# Residue Swaps at a Nanobody Interface with Caspase-1-A-like

The target was caspase-1-A-like from Acipenseroidei, the sturgeons and paddlefishes.

Target sequence, numbered sequentially: MYLFSHAVFFSVCRSSQPPVQRLMAMRKDFIEGVNVSVIGSLLDDLLQIRVLNDSEVEAVKQGETCTSAKARNLIDMVRKKGSEASKALLSKLEKRDPMFYKSLETV

Starting nanobody sequence, also numbered sequentially: QVQLAETGGGLVQPGGARTLSCAASESIAGFSLMGWYRQAPGKPRELVAEITSDGYRNYGDSLKGRFTISRDNAANTVNLQMNNLAPEDTALYYCNAVLWLEDGALEYWGQGTQVTVSS

Co-folded model of the target and the binder:
């Protein structure tokens, strides 16, 4: 019983970890699964609240041509900015693509 | 409500150094992002440096490591160390603070301090 509980406890602890660690845990699945329209919406949302600036948004939009490279640049850039920026990305992703967000949290 | 006050501006010779300080009327730990912008006459305002509450630093593209932003929690200031100043650094320097909210942001600006680099 408690071997099973130990594994569940680790999963729950990871789910309640700081936003930076949550972004790292979902990084691969985010990069592989996010669609380009959601990336565009996230860039708009993060620019509006000043988590990203114009130069950073242009780097994601024009610096890479494929969706996965754009996603990698976006999630890595936000993660490096710290916990509040990471929390903002998680919040905006949940609003913009709630089913995708749920899949990232439950897998 | 929130007031930001810049100090440290003035006239400086080329190659010189100067530190700007931004004092806030509230704890700087309460802001998501603080930073420095500058505006020369006839030019758009541009990012010089910014620092997040977690200490991540970001700099404007053309500064080449000459400027360093730091947070002094004891003095409740955000400081900009500027080295090897050149005439093109002449501008009005503004302090900026941002609080990220769930559905928006609150943004605050200081009145600016002039830095003039001349020979």

All structures and effects described here were computed with a structure prediction model, not measured, and may not reflect real binding.

## CDR3 and CDR1 around target R50

Here W100F, tested on the starting design as the first incumbent, was predicted to lower binding sharply. W100 sits in the binder's CDR3. Its side chain hydrogen-bonded to the backbone of target I49 and lay against I49, R50, V51, E84 and A85. Phenylalanine keeps an aromatic ring but is smaller and cannot form that hydrogen bond. The model did not settle on a reliable placement for the variant, so whether this difference caused the drop remains open. The starting design stayed the incumbent.

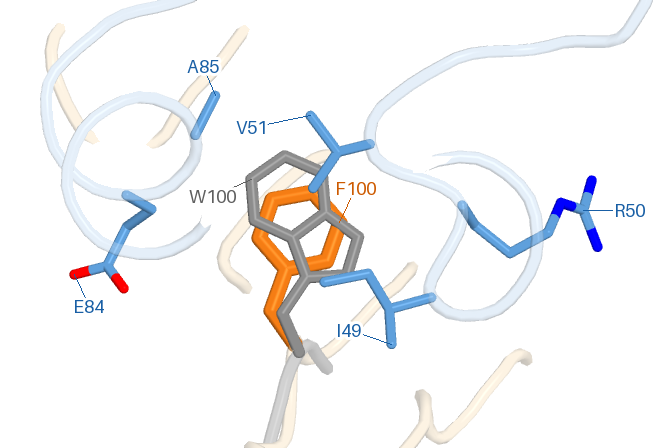
Close-up of W100F, with the old side chain in gray, the new one in orange and target residues I49, R50, V51, E84 and A85 in blue. Dashes in these pictures mark polar contacts in a single prediction; the text follows the consensus of the predictions, so the two can differ.

With L33K, the overall complex was predicted to be much more loosely bound. Binder L33, in CDR1, made only marginal contact with target R50 in the incumbent. The lysine variant gave no dependable pose, so its new contacts could not be read. A likely reason is charge: the swap put a positive side chain near the positive R50, where a neutral one had been tolerated. The incumbent was unchanged.

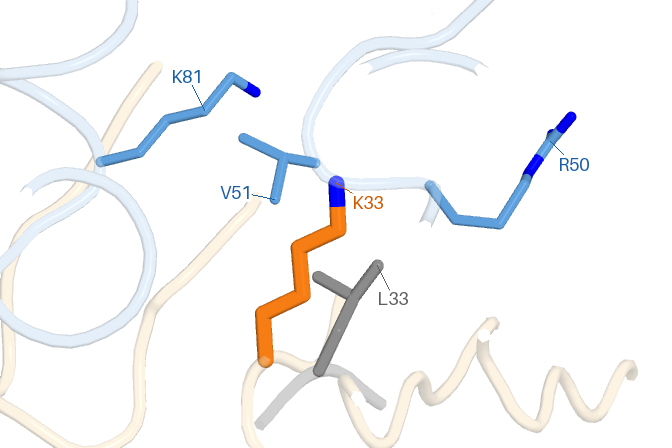
Close-up of L33K in the binder, with target residues R50, V51 and K81.

In short, G104S was predicted to push binding upward. Position 104 is in CDR3, and both glycine and serine only grazed target I49. The recorded gains lay at neighboring binder residues. The W100 side chain now hydrogen-bonded to the backbone of target R50, the D103 backbone hydrogen-bonded to Q48, and the D103 side chain formed a salt bridge with K92. The benefit therefore seems to have been indirect, perhaps through a small shift of the loop. This variant became the incumbent.

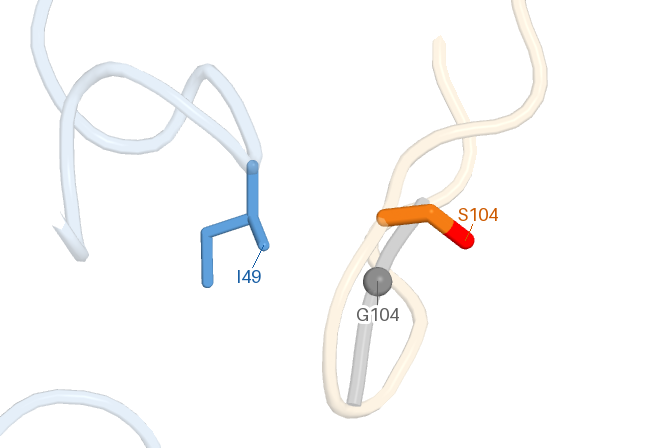
Close-up of G104S in the binder, with target residue I49.

E107K: a far worse binder, by prediction. In the incumbent, E107 at the end of the binder's CDR3 formed a salt bridge with target R50. Lysine reverses the charge at that position, so the likely result was repulsion where there had been attraction. No trustworthy pose was obtained to show where the lysine went. The G104S design remained the incumbent.

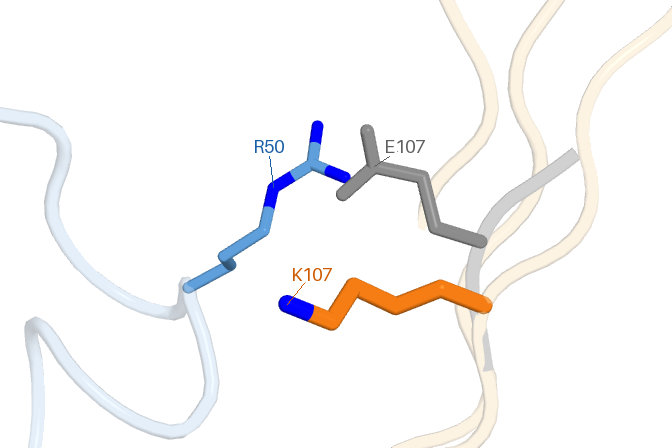
Close-up of E107K in the binder, with target residue R50.

## CDR2 over target K80 and K81

The T52W variant, modelled in complex with the target, was seemingly a much weaker binder. Binder T52, in CDR2, had hydrogen-bonded through its side chain to the backbone of target K81 while also resting against that residue. Tryptophan is far larger than threonine, and the space beside K81 was probably too tight for it. The model could not place the variant with confidence, which leaves that explanation untested. The swap was not carried forward.

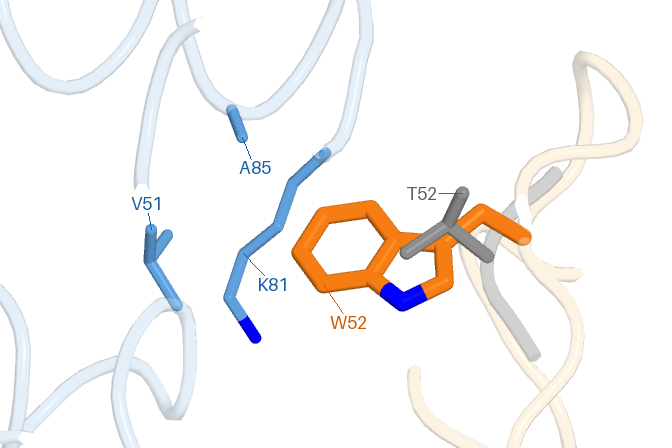
Close-up of T52W in the binder, with target residues V51, K81 and A85.

The result for the Y56F variant was simple: it was predicted to bind the target about as well as the incumbent. Y56, also in the binder's CDR2, had its aromatic ring against target K80 and K81, and phenylalanine kept both contacts. The swap removed only a hydroxyl group, for which no hydrogen bond to the target had been seen. The ring therefore appears to matter more here than the hydroxyl. With no predicted gain, the incumbent kept its tyrosine.

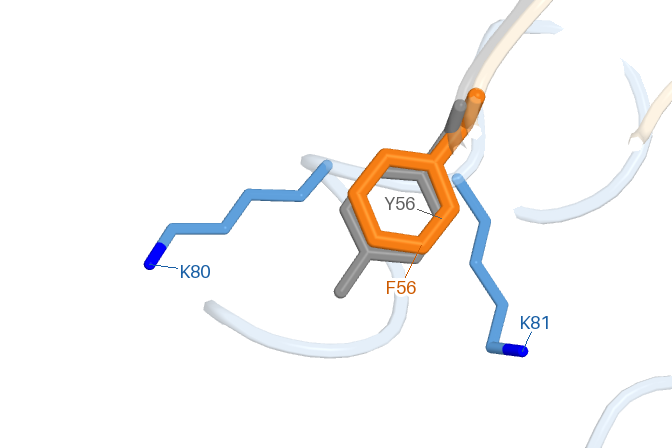
Close-up of Y56F in the binder, with target residues K80 and K81.

## The acidic side chains of CDR3

Here E107N was predicted to lower binding severely. The incumbent's E107 held its salt bridge with target R50. Asparagine is polar but uncharged, so it could not replace that ionic contact. As with E107K, no reliable pose emerged. The shared feature of the two variants was the loss of the negative charge, which is the likeliest reason for both results. The incumbent stood.

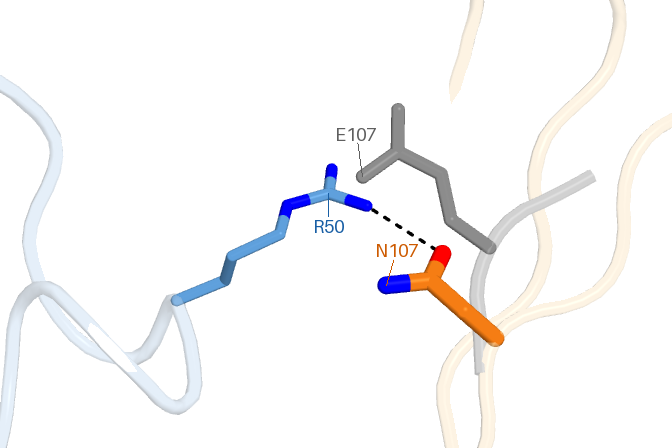
Close-up of E107N in the binder, with target residue R50.

With E107D, the overall complex was predicted to be about as tightly bound as before. Aspartate is one carbon shorter than glutamate but carries the same negative charge, and its salt bridge with target R50 was retained. Set beside the lysine and asparagine variants, this suggests that charge at binder position 107 mattered more than exact side-chain length. The swap offered no predicted advantage, so E107 was kept.

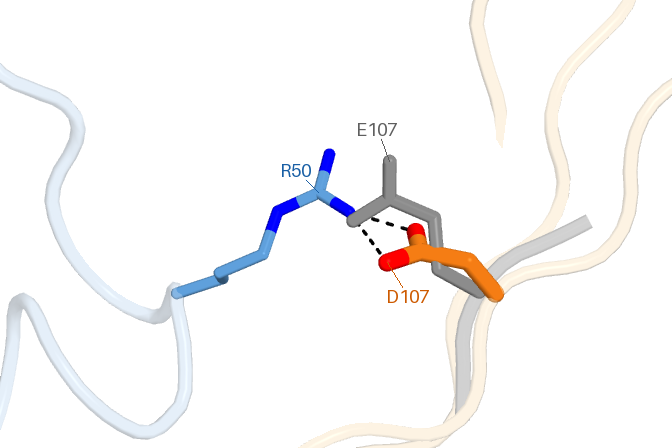
Close-up of E107D in the binder, with target residue R50.

In short, D103Q was predicted to push binding downward. In the incumbent, the D103 side chain formed salt bridges with target K92 and K95, while its backbone hydrogen-bonded to Q48. Glutamine was left with only light contact to Q48, I49, K92 and K95. It has no charge to pair with the two lysines, which probably accounts for at least part of the loss. The incumbent retained D103.

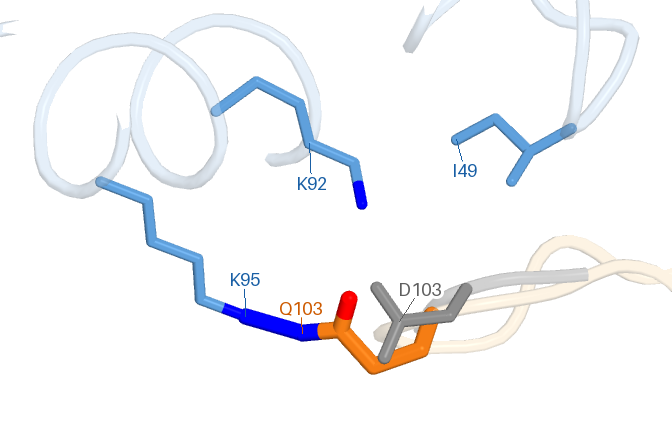
Close-up of D103Q in the binder, with target residues I49, K92 and K95.

## CDR3 and CDR1 between target I49 and E84

W100F, now on the G104S background: a better binder, by prediction. The phenylalanine gave up the hydrogen bond to the backbone of target R50 and the contact with A85, but still lay against R50, V51 and E84. Elsewhere, binder S53 gained a hydrogen bond to E84, and D54 came to rest against S83. The smaller ring may have let these CDR2 residues sit closer. The same swap had been predicted to do badly with G104, so its effect depended on the background; the contacts do not show why. G104S + W100F became the incumbent.

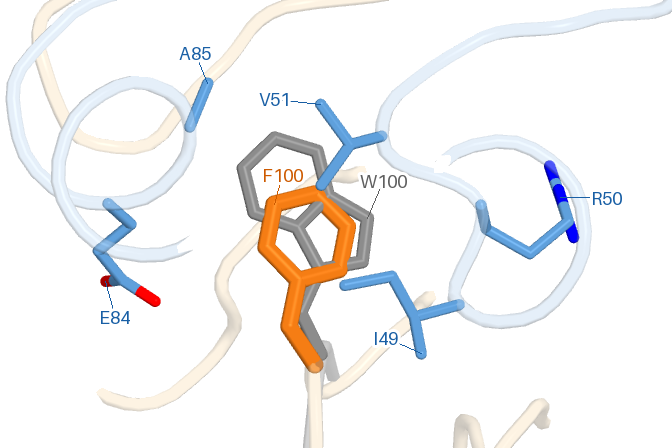
Close-up of W100F in the binder carrying S104, with target residues I49, R50, V51, E84 and A85.

The S32Y variant, modelled in complex with the target, was seemingly a far weaker binder. S32, in CDR1, had hydrogen-bonded to target E84. Tyrosine lost that bond and instead lay against V51, E84 and A85. Binder L33 gained contact with R50, F100 with I49, and the D103 backbone with K92. Against this, T52 lost its contact with K81, S53 its hydrogen bond to E84, and F100 its contact with R50. The larger side chain probably disturbed its neighbors more than its own contacts repaid. The incumbent was unchanged.

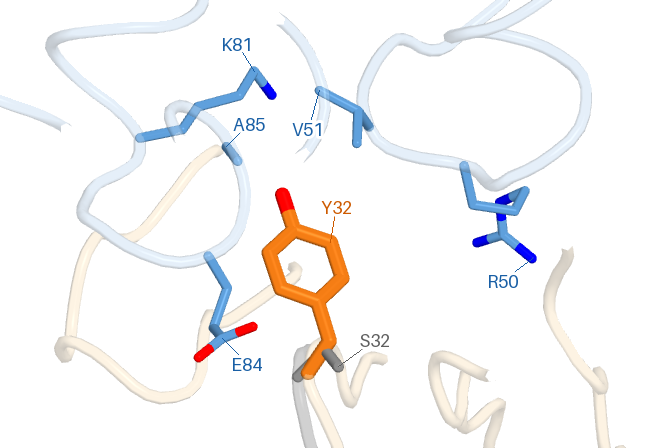
Close-up of S32Y in the binder, with target residues R50, V51, K81, E84 and A85.

The outcome for the A105P variant was again easily stated: it was predicted to bind the target worse. Binder A105, in CDR3, rested against target I49 and R50, and proline kept both contacts. What disappeared was the nearby salt bridge between binder D103 and target K92. Proline is more rigid than alanine and may have shifted the loop enough to break that ionic contact. The incumbent kept A105.

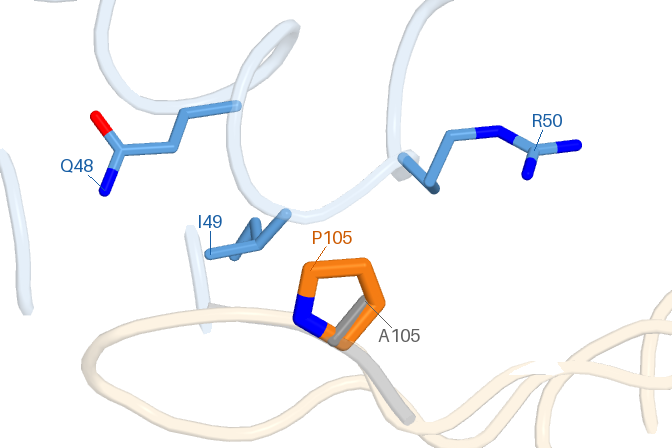
Close-up of A105P in the binder, with target residues Q48, I49 and R50.

Here S32R was predicted to lower binding greatly. The incumbent's S32 again supplied a hydrogen bond to target E84. Arginine's positive charge might look suited to that acidic residue, yet the model found no dependable placement for it. Size is the more plausible problem, since the uncharged but bulky tyrosine had also been predicted to do badly at this position. The small serine stayed in the incumbent.

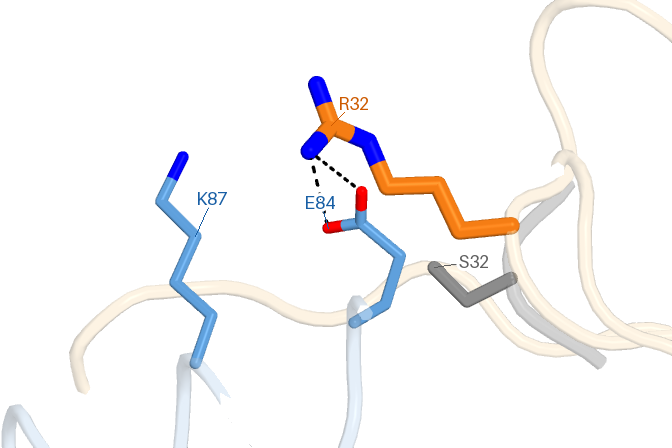
Close-up of S32R in the binder, with target residues E84 and K87.

## CDR2 beside target E56

With N58T, the overall complex was predicted to be more tightly bound. N58, in the binder's CDR2, had hydrogen-bonded to target E56. Threonine gave up that bond and only skimmed N53, E56 and K81, while binder E50 lost a salt bridge with K81. These changes are all losses, so the contacts do not explain the predicted gain. The swap was carried forward nonetheless, making G104S + W100F + N58T the incumbent.

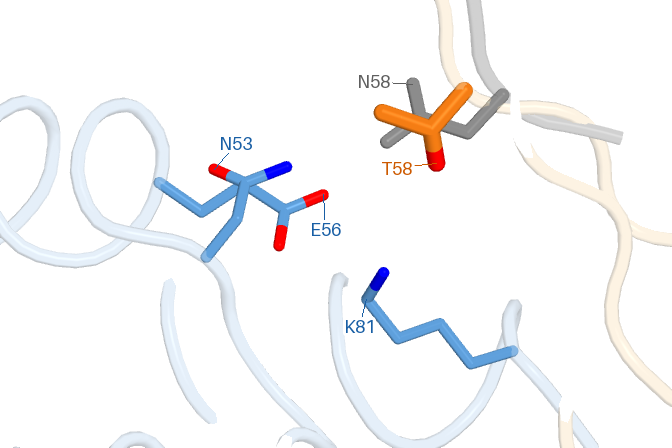
Close-up of N58T in the binder, with target residues N53, E56 and K81.

## The CDR3 surface facing target I49 and R50

In short, A105N was predicted to push binding steeply downward. The asparagine side chain gained a hydrogen bond to the backbone of target I49 and kept its contact with that residue, but lost contact with R50. Binder S32 exchanged its hydrogen bond to E84 for simple contact, the D103 backbone lost its bond to Q48, and E107 no longer rested against R50. New contacts from Y37 to R50 and from T58 to K81 did not compensate. A larger, polar side chain seems poorly suited to the place of this small, nonpolar one. The incumbent was retained.

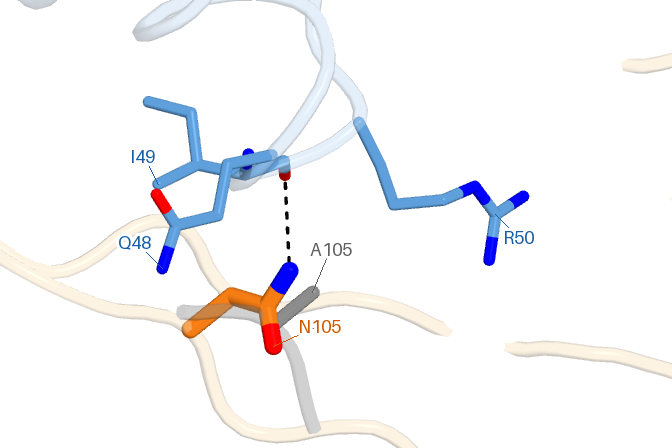
Close-up of A105N in the binder, with target residues Q48, I49 and R50.

N96L: no real change in binding, by prediction. N96, in CDR3, had hydrogen-bonded to target R50, whereas leucine made only slight contact with it. At the same time, binder E50 was no longer close to the like-charged target E56. Relief of that repulsion may have offset the lost hydrogen bond. The variant did not displace the incumbent.

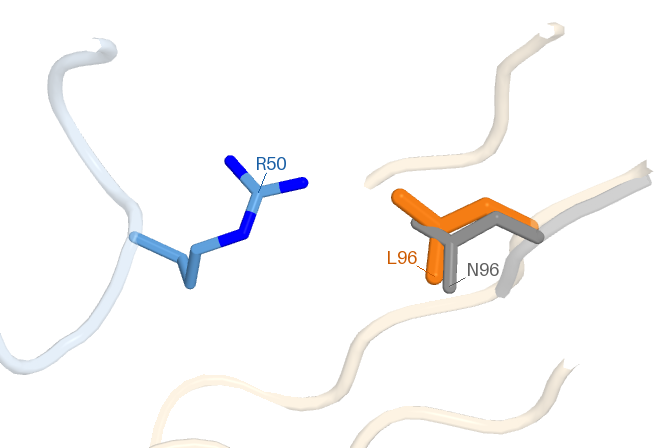
Close-up of N96L in the binder, with target residue R50.

The L101I variant, modelled in complex with the target, was seemingly a weaker binder. Binder position 101, in CDR3, lay at the edge of the interface, and both leucine and isoleucine made only minimal contact with target I49. The two side chains are similar in size and equally nonpolar, and the contacts do not explain the predicted loss. L101 remained in the incumbent.

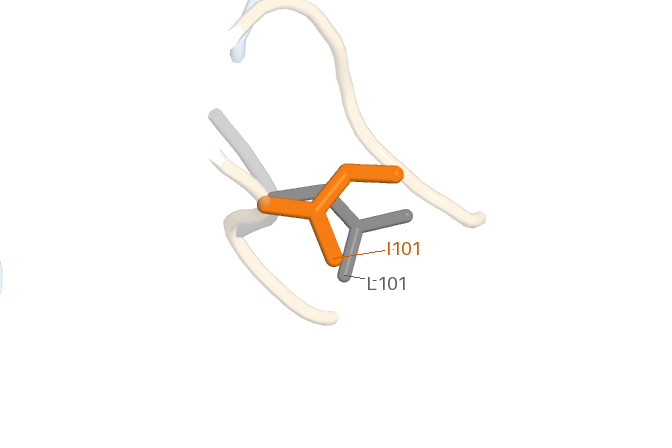
Close-up of L101I in the binder, with no target residue close enough to be drawn.

The A105I variant fared plainly: it was predicted to bind the target far worse. Alanine had fitted against target I49 and R50. Isoleucine is also nonpolar but considerably larger, and the model gave no pose firm enough to interpret. Proline, asparagine and isoleucine are all bulkier than alanine, and all were predicted to weaken binding here, so limited space is a reasonable common explanation. The incumbent stood.

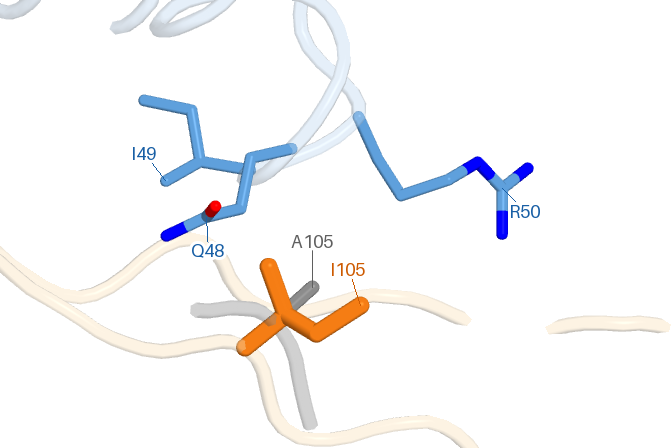
Close-up of A105I in the binder, laid onto the earlier design's pose, with target residues Q48, I49 and R50.

## The resulting interface

The overall best design was G104S + W100F + N58T, predicted to bind far better than the starting nanobody.

Final nanobody sequence: QVQLAETGGGLVQPGGARTLSCAASESIAGFSLMGWYRQAPGKPRELVAEITSDGYRTYGDSLKGRFTISRDNAANTVNLQMNNLAPEDTALYYCNAVLFLEDSALEYWGQGTQVTVSS

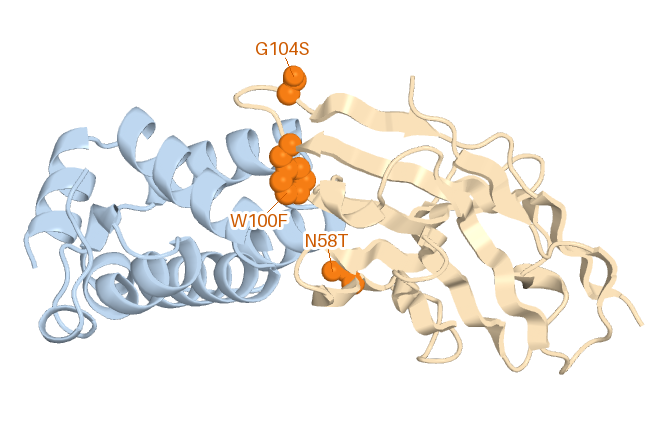
The whole final complex, with the target in pale blue, the binder in pale orange and the side chains that differ from the start as orange spheres.

## What this target wants from a binder

The predictions favored negative charge in the binder's CDR3 facing the target's basic residues. Position 107 needed an acid to pair with R50: aspartate served as well as glutamate, while asparagine and lysine did not. At position 103, aspartate paired with K92 and K95, and neutral glutamine was predicted to be worse. Positive charge near R50 is best avoided, as the results at positions 33 and 107 both suggest.

Small side chains were favored at three tight positions. Serine at 32 hydrogen-bonded to E84, and alanine at 105 fitted against I49 and R50; every larger replacement tried at either position was predicted to weaken binding. Threonine at 52 also appeared to suit its place beside K81, though tryptophan was the only alternative tested.

An aromatic ring at position 56 suited K80 and K81, with or without its hydroxyl. Position 100 also carried an aromatic residue, but the preference for phenylalanine over tryptophan appeared only once serine was present at 104. These two swaps are best considered together.

Other lessons are less certain. Threonine at 58 was favored without a visible reason, and leucine at 101 was preferred to isoleucine despite minimal contact. The hydrogen bond from N96 to R50 appeared dispensable. A new contact did not guarantee a predicted gain, so a swap is best judged by its effect on the whole interface.